# Nanobody substitutions against a bacterial thioredoxin family protein

The target is a bacterial protein of the thioredoxin family, possibly a single domain of it.

Target sequence: MVENEGNSKARESIKSVKVLGLGCSRCKQLENVTRRAIEQLGLDVDFEHVSDPAKISSYGVMSMPALVIDGKVVSYGKVLKTEEVVELLKNLNQ

Starting nanobody sequence: QVQLVESGGGLVQAGGSLRLSCTASGRILSNYLFAWFRQAPGKERDRVSAIKWAGGGTWYHDSVKGRFTISRDNAKNTVYLQMNSLKPEDTAVYYCAASDRPGVVLEENMKYWGQGTQVTVSS

This is the structural model for those sequences.
């Protein structure tokens, strides 16, 4: 669907957001804050919590939990606050 | 302001072993990650293994897991890659690299690179 073709711009819309983690409380917390940030911004993204160790390793992550946006690891080894994820998503979606 | 120098490459028959060394000069901070990359002729550079300079974290690409072992000697500012059971597909230029982002092995995060050492595995 073509949403915003009115003005000249090369906007990159985020399509995929993943939280990497083995299911610990910190991993679930990062998942929760990330979902809230997505909802707050009204983004239509494919969200996934990846817990398969082999798939996590394929990203090269050595500290969990991690946040992946469109295949790129943007945060690792910490739990971001909702506001931090909002700012991260806003900067990437513009 | 870190320089990395690799050594230990060479020609070896399939099934053989080599040990690569990466010696760092300059100030190595505890939050550094050291990694080995390799580039075969006509291919993109690939990740091989990584080790945190402090703590116990290591990482291996699946293609080398169980055959290669990364280790470090902090007193000598040196990282090693022990390569056993070598195969012709391991033939590549091997590069040592370092990053101040120890939580992930990403080529784009590497701040310092060595010149590379050739490893050739003959059948």

The site on the target comprises helical Ala54, Ser57, Ser58 and Tyr59, the loop Gly60, Val61, Met62 and Ser63, and strand residues Val73 and Tyr76. Numbering is sequential along each chain. All structures and binding outcomes here are computed, not measured.

Every substitution is in the nanobody, and each variant is compared with the template, the best design so far.

## p.Trp59Met and p.Leu106Glu

CDR2 Trp59 hydrogen-bonds to target Ser57 and packs against target Gly60 and Met62; CDR3 Leu106 grazes target Val73. For this variant, predicted binding strength shrinks. No reliable pose emerges. Methionine lacks the indole's ring and hydrogen-bond donor, though the new charge at 106 may also matter.

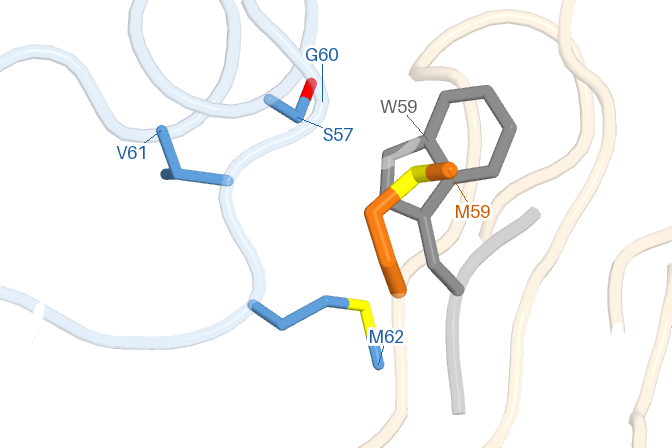
p.Trp59Met beside target Ser57, Gly60 and Met62, with the old side chain gray, the new one orange and target residues blue. The close-ups each come from a single predicted structure, whose polar contacts are dashed; the text follows the consensus of the predictions, so the two can differ.

## p.Leu33His, p.Val104Leu and p.Val105Ile

CDR1 Leu33 and CDR3 Val105 rest against target Met62, and Val105 pairs its backbone with target Gly60. Val104 contacts target Val61, Val73 and Tyr76. This variant is a far worse predicted binder than the template. Its placement is uncertain; added bulk or histidine's polarity may disturb the hydrophobic fit.

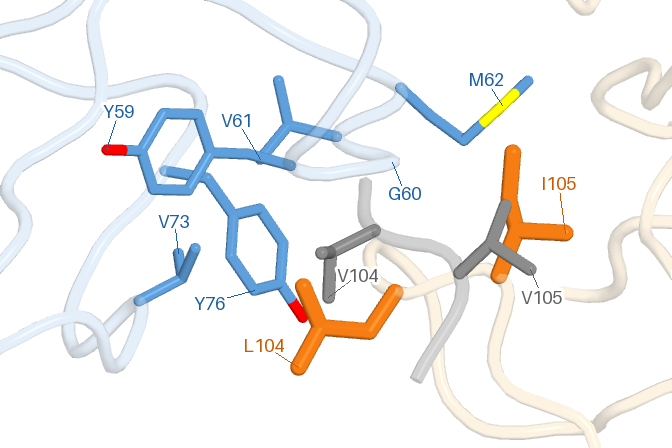
p.Val104Leu and p.Val105Ile near target Gly60, Val61, Met62, Val73 and Tyr76.

## p.Arg101Lys, p.Gly103Gln, p.Val105Ser and p.Leu106Phe

In CDR3, Gly103 makes backbone hydrogen bonds with target Met62 and Ser63, and Val105 with Gly60. Arg101 and Leu106 brush target Tyr76 and Val73, respectively. Modelled affinity stands far below the template's. The complex is unresolved, and serine's poorer packing on target Met62 is one possible cause.

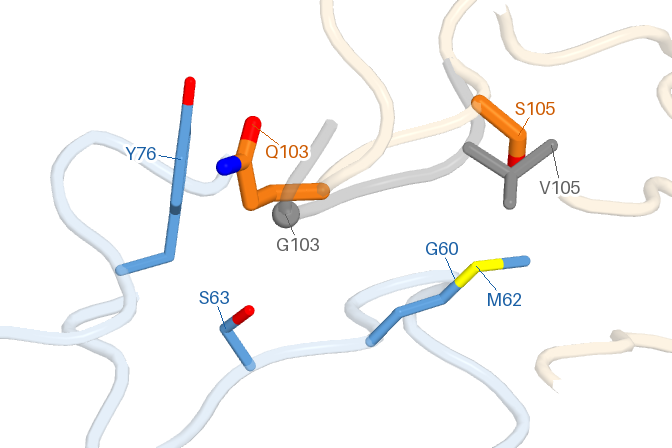
p.Gly103Gln and p.Val105Ser with target Gly60, Met62, Ser63 and Tyr76.

## p.Gly57Ser and p.Asp100Ser

CDR2 Gly57 skims target Met62, while CDR3 Asp100 has no stable target contact. According to the structural model, the pair increases binding, and this variant becomes the template. Neither position gains a contact, so the interface does not explain the improvement.

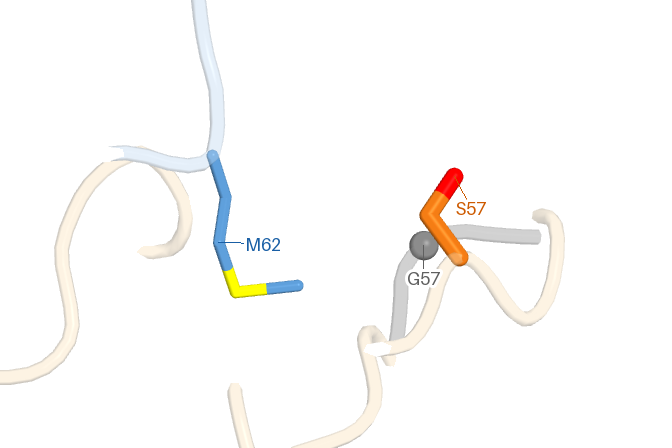
p.Gly57Ser beside target Met62.

## p.Arg101Asn, p.Pro102Asn and p.Gly103Phe

Arg101 lightly touches target Tyr76 and Pro102 target Met62, while Gly103 bonds to the target loop's backbone. Predicted affinity sinks below the template's. Asn101 hydrogen-bonds to target Tyr76, and Phe103 keeps the backbone bonds while packing on target Ser63, Tyr76 and Gly77. However, Val104 loses target Val73, which may offset those additions.

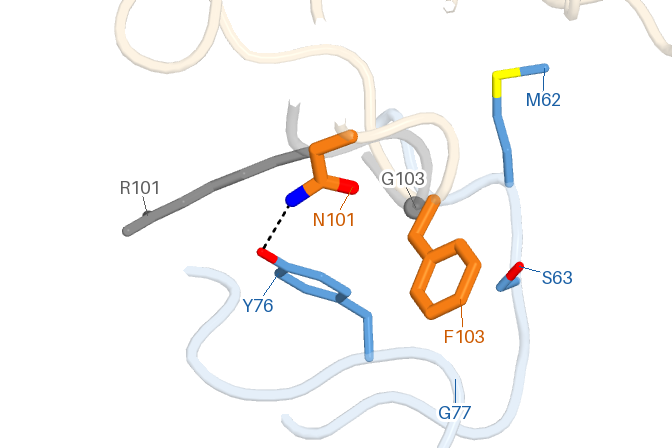
p.Gly103Phe and p.Arg101Asn with target Met62, Ser63, Tyr76 and Gly77.

## p.Leu33Gly, p.Pro102Ile and p.Gly103Leu

All three original residues meet target Met62: Leu33 by packing, Pro102 marginally and Gly103 through its backbone. Per the model, recognition is severely impaired. No dependable pose remains, perhaps partly because glycine at 33 removes a hydrophobic neighbour of that methionine.

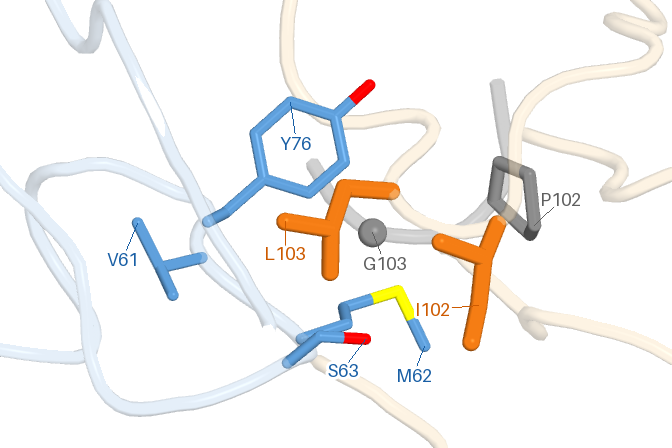
p.Gly103Leu and p.Pro102Ile overlaid on the template pose, near target Met62, Ser63 and Tyr76.

## p.Gly103Phe and p.Leu106Val

Gly103 bonds to target Met62 and Ser63; Leu106 has no lasting contact in this template. Computed binding strength shrinks sharply, and the model cannot settle on a pose. The loop, still carrying Pro102, may struggle to accommodate a ring in place of glycine.

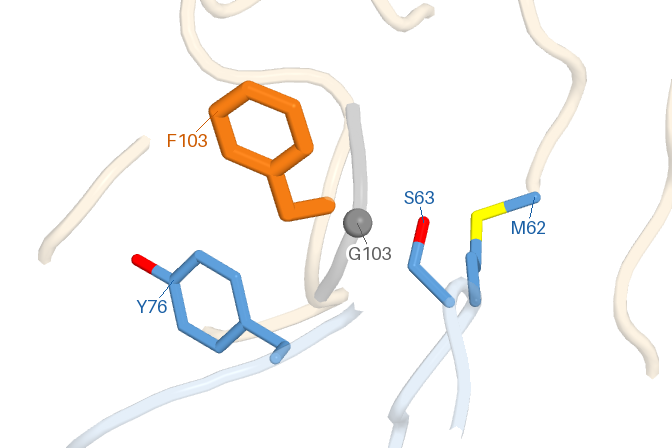
p.Gly103Phe near target Met62, Ser63 and Tyr76.

## p.Ser57Gly, p.Ser100Asp and p.Asn109Ser

Nanobody Ser57 grazes target Met62, while Ser100 and CDR3 Asn109 make no steady contact. The variant is a worse predicted binder than the template. Contacts at these positions are unchanged. Undoing the earlier serine pair plausibly removes its benefit, although p.Asn109Ser is not isolated.

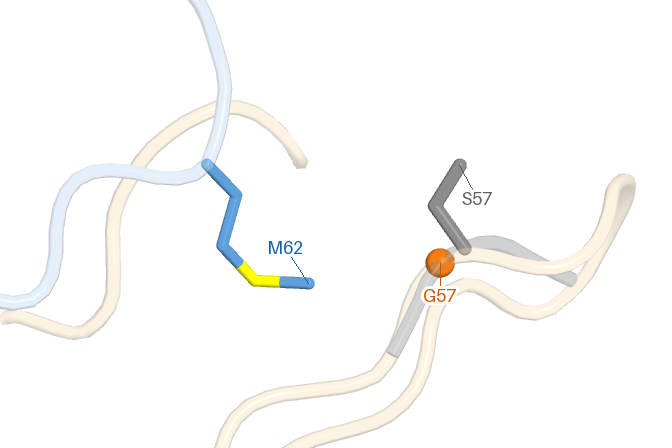
p.Ser57Gly beside target Met62.

## p.Ser57Lys, p.Arg101Gln, p.Gly103Ser and p.Val105Pro

Nanobody Ser57 and Arg101 are peripheral, whereas Gly103 and Val105 pair with the target loop's backbone. Expected affinity stands well below the template's, with no trustworthy pose. Proline has no amide hydrogen to donate and could disrupt pairing with target Gly60.

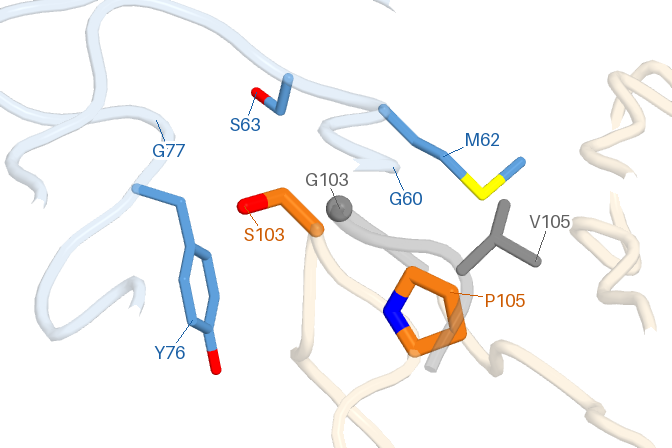
p.Gly103Ser and p.Val105Pro near target Gly60, Met62, Ser63 and Tyr76.

## p.Trp59Met, p.Pro102Leu, p.Gly103Arg and p.Val105Glu

Trp59 and Val105 pack on target Met62, Pro102 brushes it, and Gly103 bonds to its backbone. According to the structural model, these substitutions greatly decrease binding. The pose is undetermined. Losing the indole and placing charges against a largely nonpolar patch are both plausible costs.

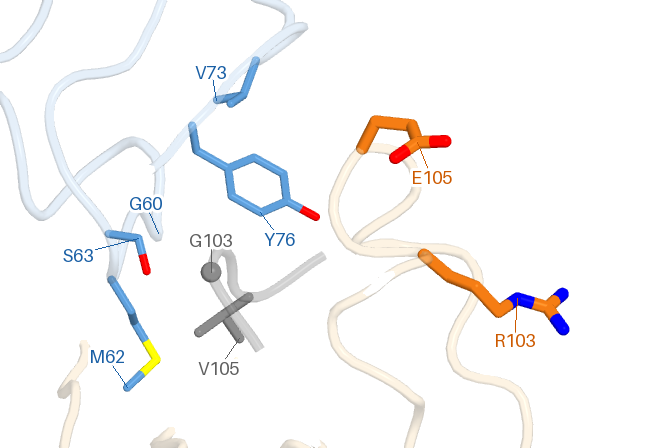
p.Gly103Arg and p.Val105Glu overlaid on the template pose, with target Gly60, Met62, Ser63 and Tyr76.

## p.Arg101Lys, p.Gly103Leu and p.Val105Ile

Arg101 skims target Tyr76, while Gly103 and Val105 lie along the target loop. Predicted affinity sinks far below the template's, and no clear arrangement emerges. Larger side chains at 103 and 105 together may hinder the backbones' close approach.

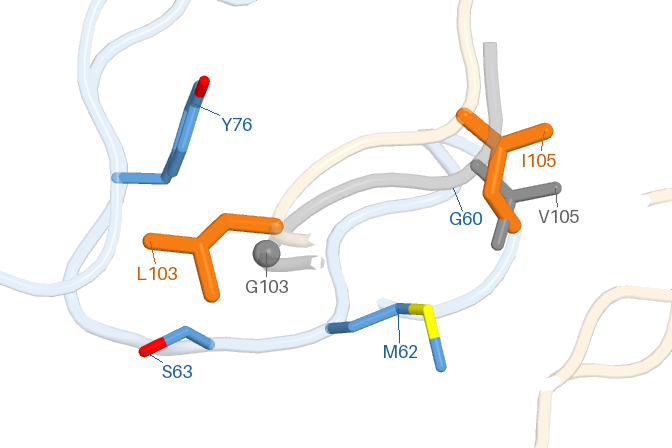
p.Gly103Leu and p.Val105Ile near target Gly60, Met62, Ser63 and Tyr76.

## p.Ala50Gly, p.Thr58Pro, p.Arg101Lys and p.Val105Ser

CDR2 Ala50 and Thr58 lightly contact target Met62, which Val105 packs against; Arg101 grazes target Tyr76. Per the model, recognition is heavily impaired. Docking is uncertain. Serine may weaken the packing, while glycine and proline could distort CDR2.

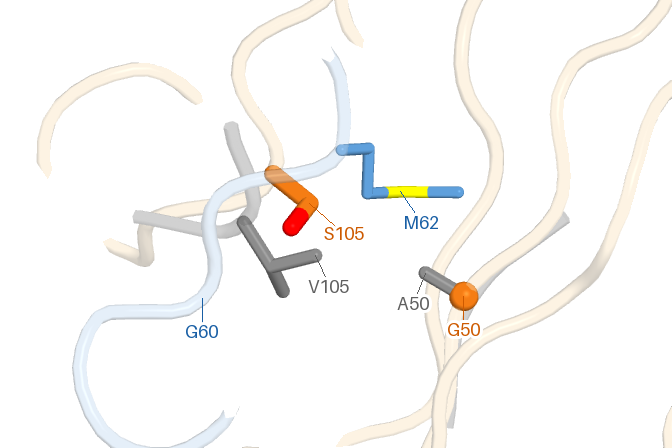
p.Val105Ser and p.Ala50Gly overlaid on the template pose, beside target Gly60 and Met62.

## p.Ala54Ser and p.Gly103Phe

Nanobody Ala54, in CDR2, has no steady contact; Gly103 bonds to target Met62 and Ser63. Modelled binding strength falls steeply, without a credible pose. Phe103 again follows Pro102, suggesting that this combination may suit the loop poorly.

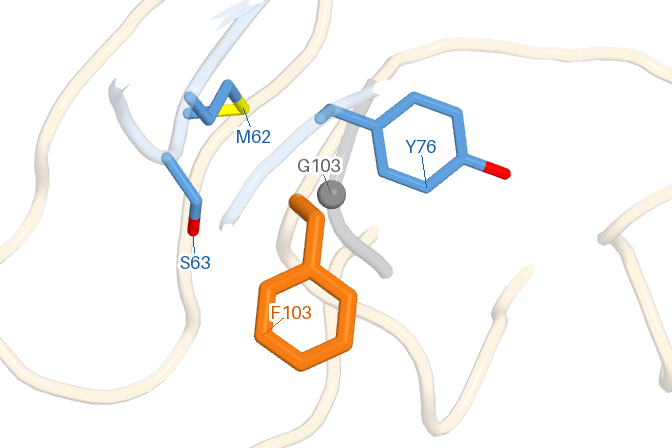
p.Gly103Phe with target Met62, Ser63 and Tyr76.

## p.Thr58Asn, p.Trp59Phe and p.Gly103Thr

Thr58 brushes target Met62, Trp59 hydrogen-bonds to target Ser57, and Gly103 pairs with the target loop. This variant is a much worse predicted binder than the template. Its orientation is unresolved. Phenylalanine stays aromatic but cannot donate the indole's hydrogen bond, which may contribute.

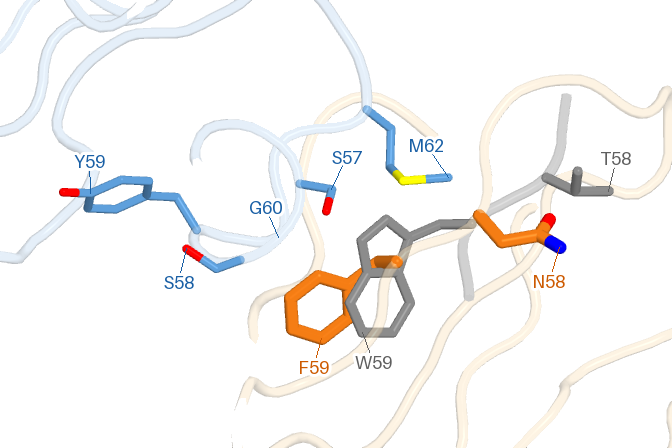
p.Trp59Phe and p.Thr58Asn near target Ser57, Ser58, Gly60 and Met62.

## p.Leu33Arg, p.Arg101Gly, p.Pro102Leu and p.Val104Ile

Leu33 packs on target Met62, and Val104 on target Val61, Val73 and Tyr76; Arg101 and Pro102 touch only lightly. Computed affinity stands far below the template's. With no reliable pose, the cause is unclear, though charge at 33 or crowding at 104 would fit.

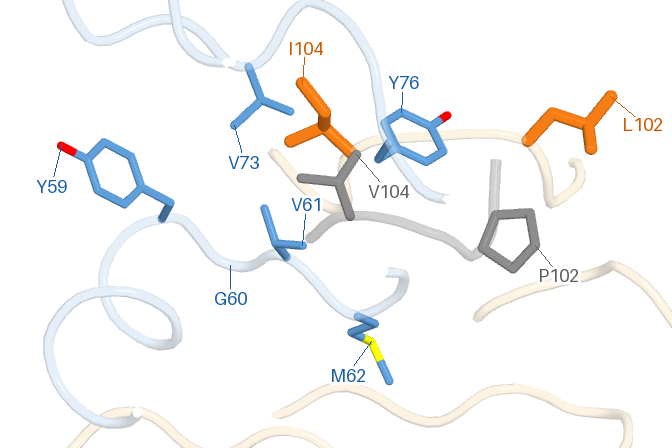
p.Val104Ile and p.Pro102Leu overlaid on the template pose, near target Val61, Met62, Val73 and Tyr76.

## p.Tyr32Phe, p.Pro102Asn, p.Gly103Phe and p.Leu106Val

CDR1 Tyr32 and Leu106 lack steady contacts, Pro102 grazes target Met62, and Gly103 bonds to target Met62 and Ser63. According to the structural model, the set increases binding, and this variant becomes the template.

Phe103 now packs on target Tyr76 and hydrogen-bonds to it through the backbone. Asn102 brushes that tyrosine, and Val106 brushes target Tyr59. Nanobody Arg47 and Lys52 lose hydrogen bonds to the backbones of target Tyr59 and Met62, respectively, and Val104 leaves target Val61.

Adding p.Tyr32Phe and p.Pro102Asn is all that separates this variant from the far weaker prediction for p.Gly103Phe with p.Leu106Val. Both Phe103 variants with a clear pose so far carry Asn102, so removing proline may let the ring settle. That alone is evidently insufficient, since the earlier one falls short of its template.

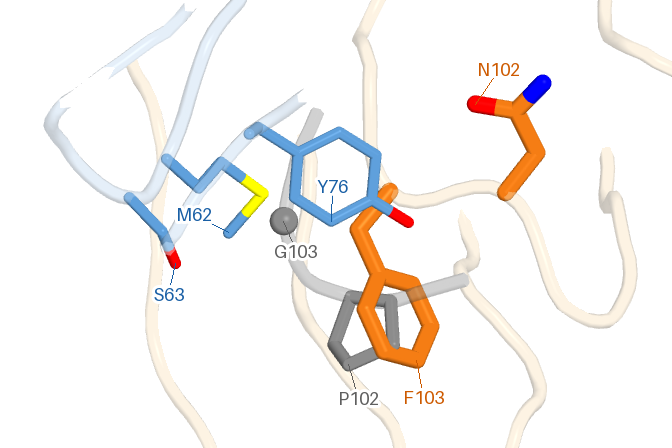
p.Gly103Phe and p.Pro102Asn with target Met62, Ser63 and Tyr76.

## p.Thr58Asn and p.Val105Tyr

Thr58 skims target Met62, while Val105 bonds to target Gly60 and packs on both residues. Predicted affinity sinks far below the template's, and the pose becomes uncertain. Tyrosine is probably too large here, although p.Thr58Asn may share responsibility.

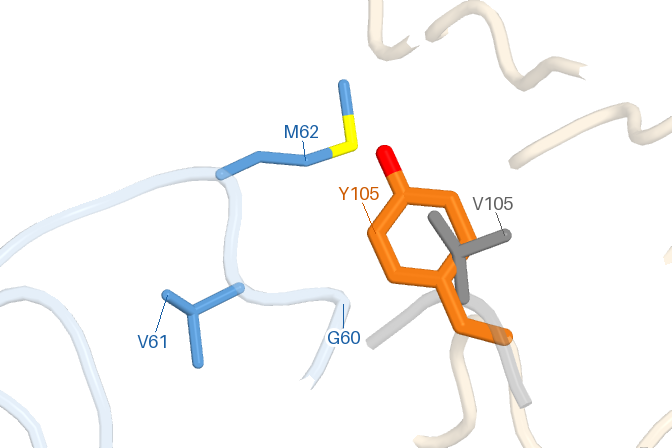
p.Val105Tyr overlaid on the template pose, against target Gly60, Val61 and Met62.

## p.Leu29Asp, p.Ser99Thr and p.Arg101Asn

CDR1 Leu29 and CDR3 Ser99 have no stable target contact, and Arg101 grazes target Tyr76. Per the model, the set enhances recognition, and all three substitutions are kept. Asn101 still only brushes the tyrosine and the others stay off the target, so contacts leave the gain unexplained.

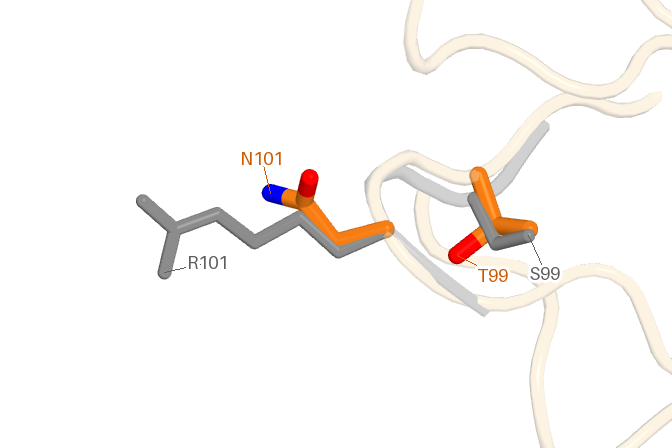
p.Arg101Asn and p.Ser99Thr, with no target residue close enough to be drawn.

## The resulting design

This last variant is the best overall, predicted to bind far better than the start, with moderate confidence in its interface. It carries p.Leu29Asp, p.Tyr32Phe, p.Gly57Ser, p.Ser99Thr, p.Asp100Ser, p.Arg101Asn, p.Pro102Asn, p.Gly103Phe and p.Leu106Val.

Final sequence: QVQLVESGGGLVQAGGSLRLSCTASGRIDSNFLFAWFRQAPGKERDRVSAIKWAGGSTWYHDSVKGRFTISRDNAKNTVYLQMNSLKPEDTAVYYCAATSNNFVVVEENMKYWGQGTQVTVSS

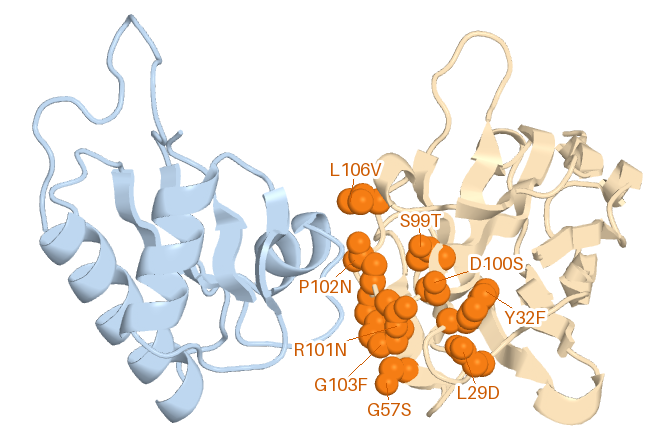
The whole final complex, with the target pale blue, the nanobody pale orange and side chains that differ from the start as orange spheres.

## What this target wants

The predictions favor nonpolar packing around target Met62, supplied by nanobody Leu33, Trp59, Val105 and Lys52, presumably through its aliphatic portion. Position 59 appears to need a large ring with a donor for target Ser57. Framework Arg47 adds a hydrogen bond to the backbone of target Ser58.

In CDR3, they favor compact valines: Val104 against target Gly60, Val73 and Tyr76, and Val105 paired with the backbone of target Gly60. Phe103 suits target Tyr76, but is favored only in a set that includes Phe32, Asn102 and Val106.

The predictions argue against replacing Leu33, Trp59, Val104 or Val105, and against adding a side chain at 103 while Pro102 remains. Every such variant fares worse, although each carries several substitutions, so individual blame remains an inference.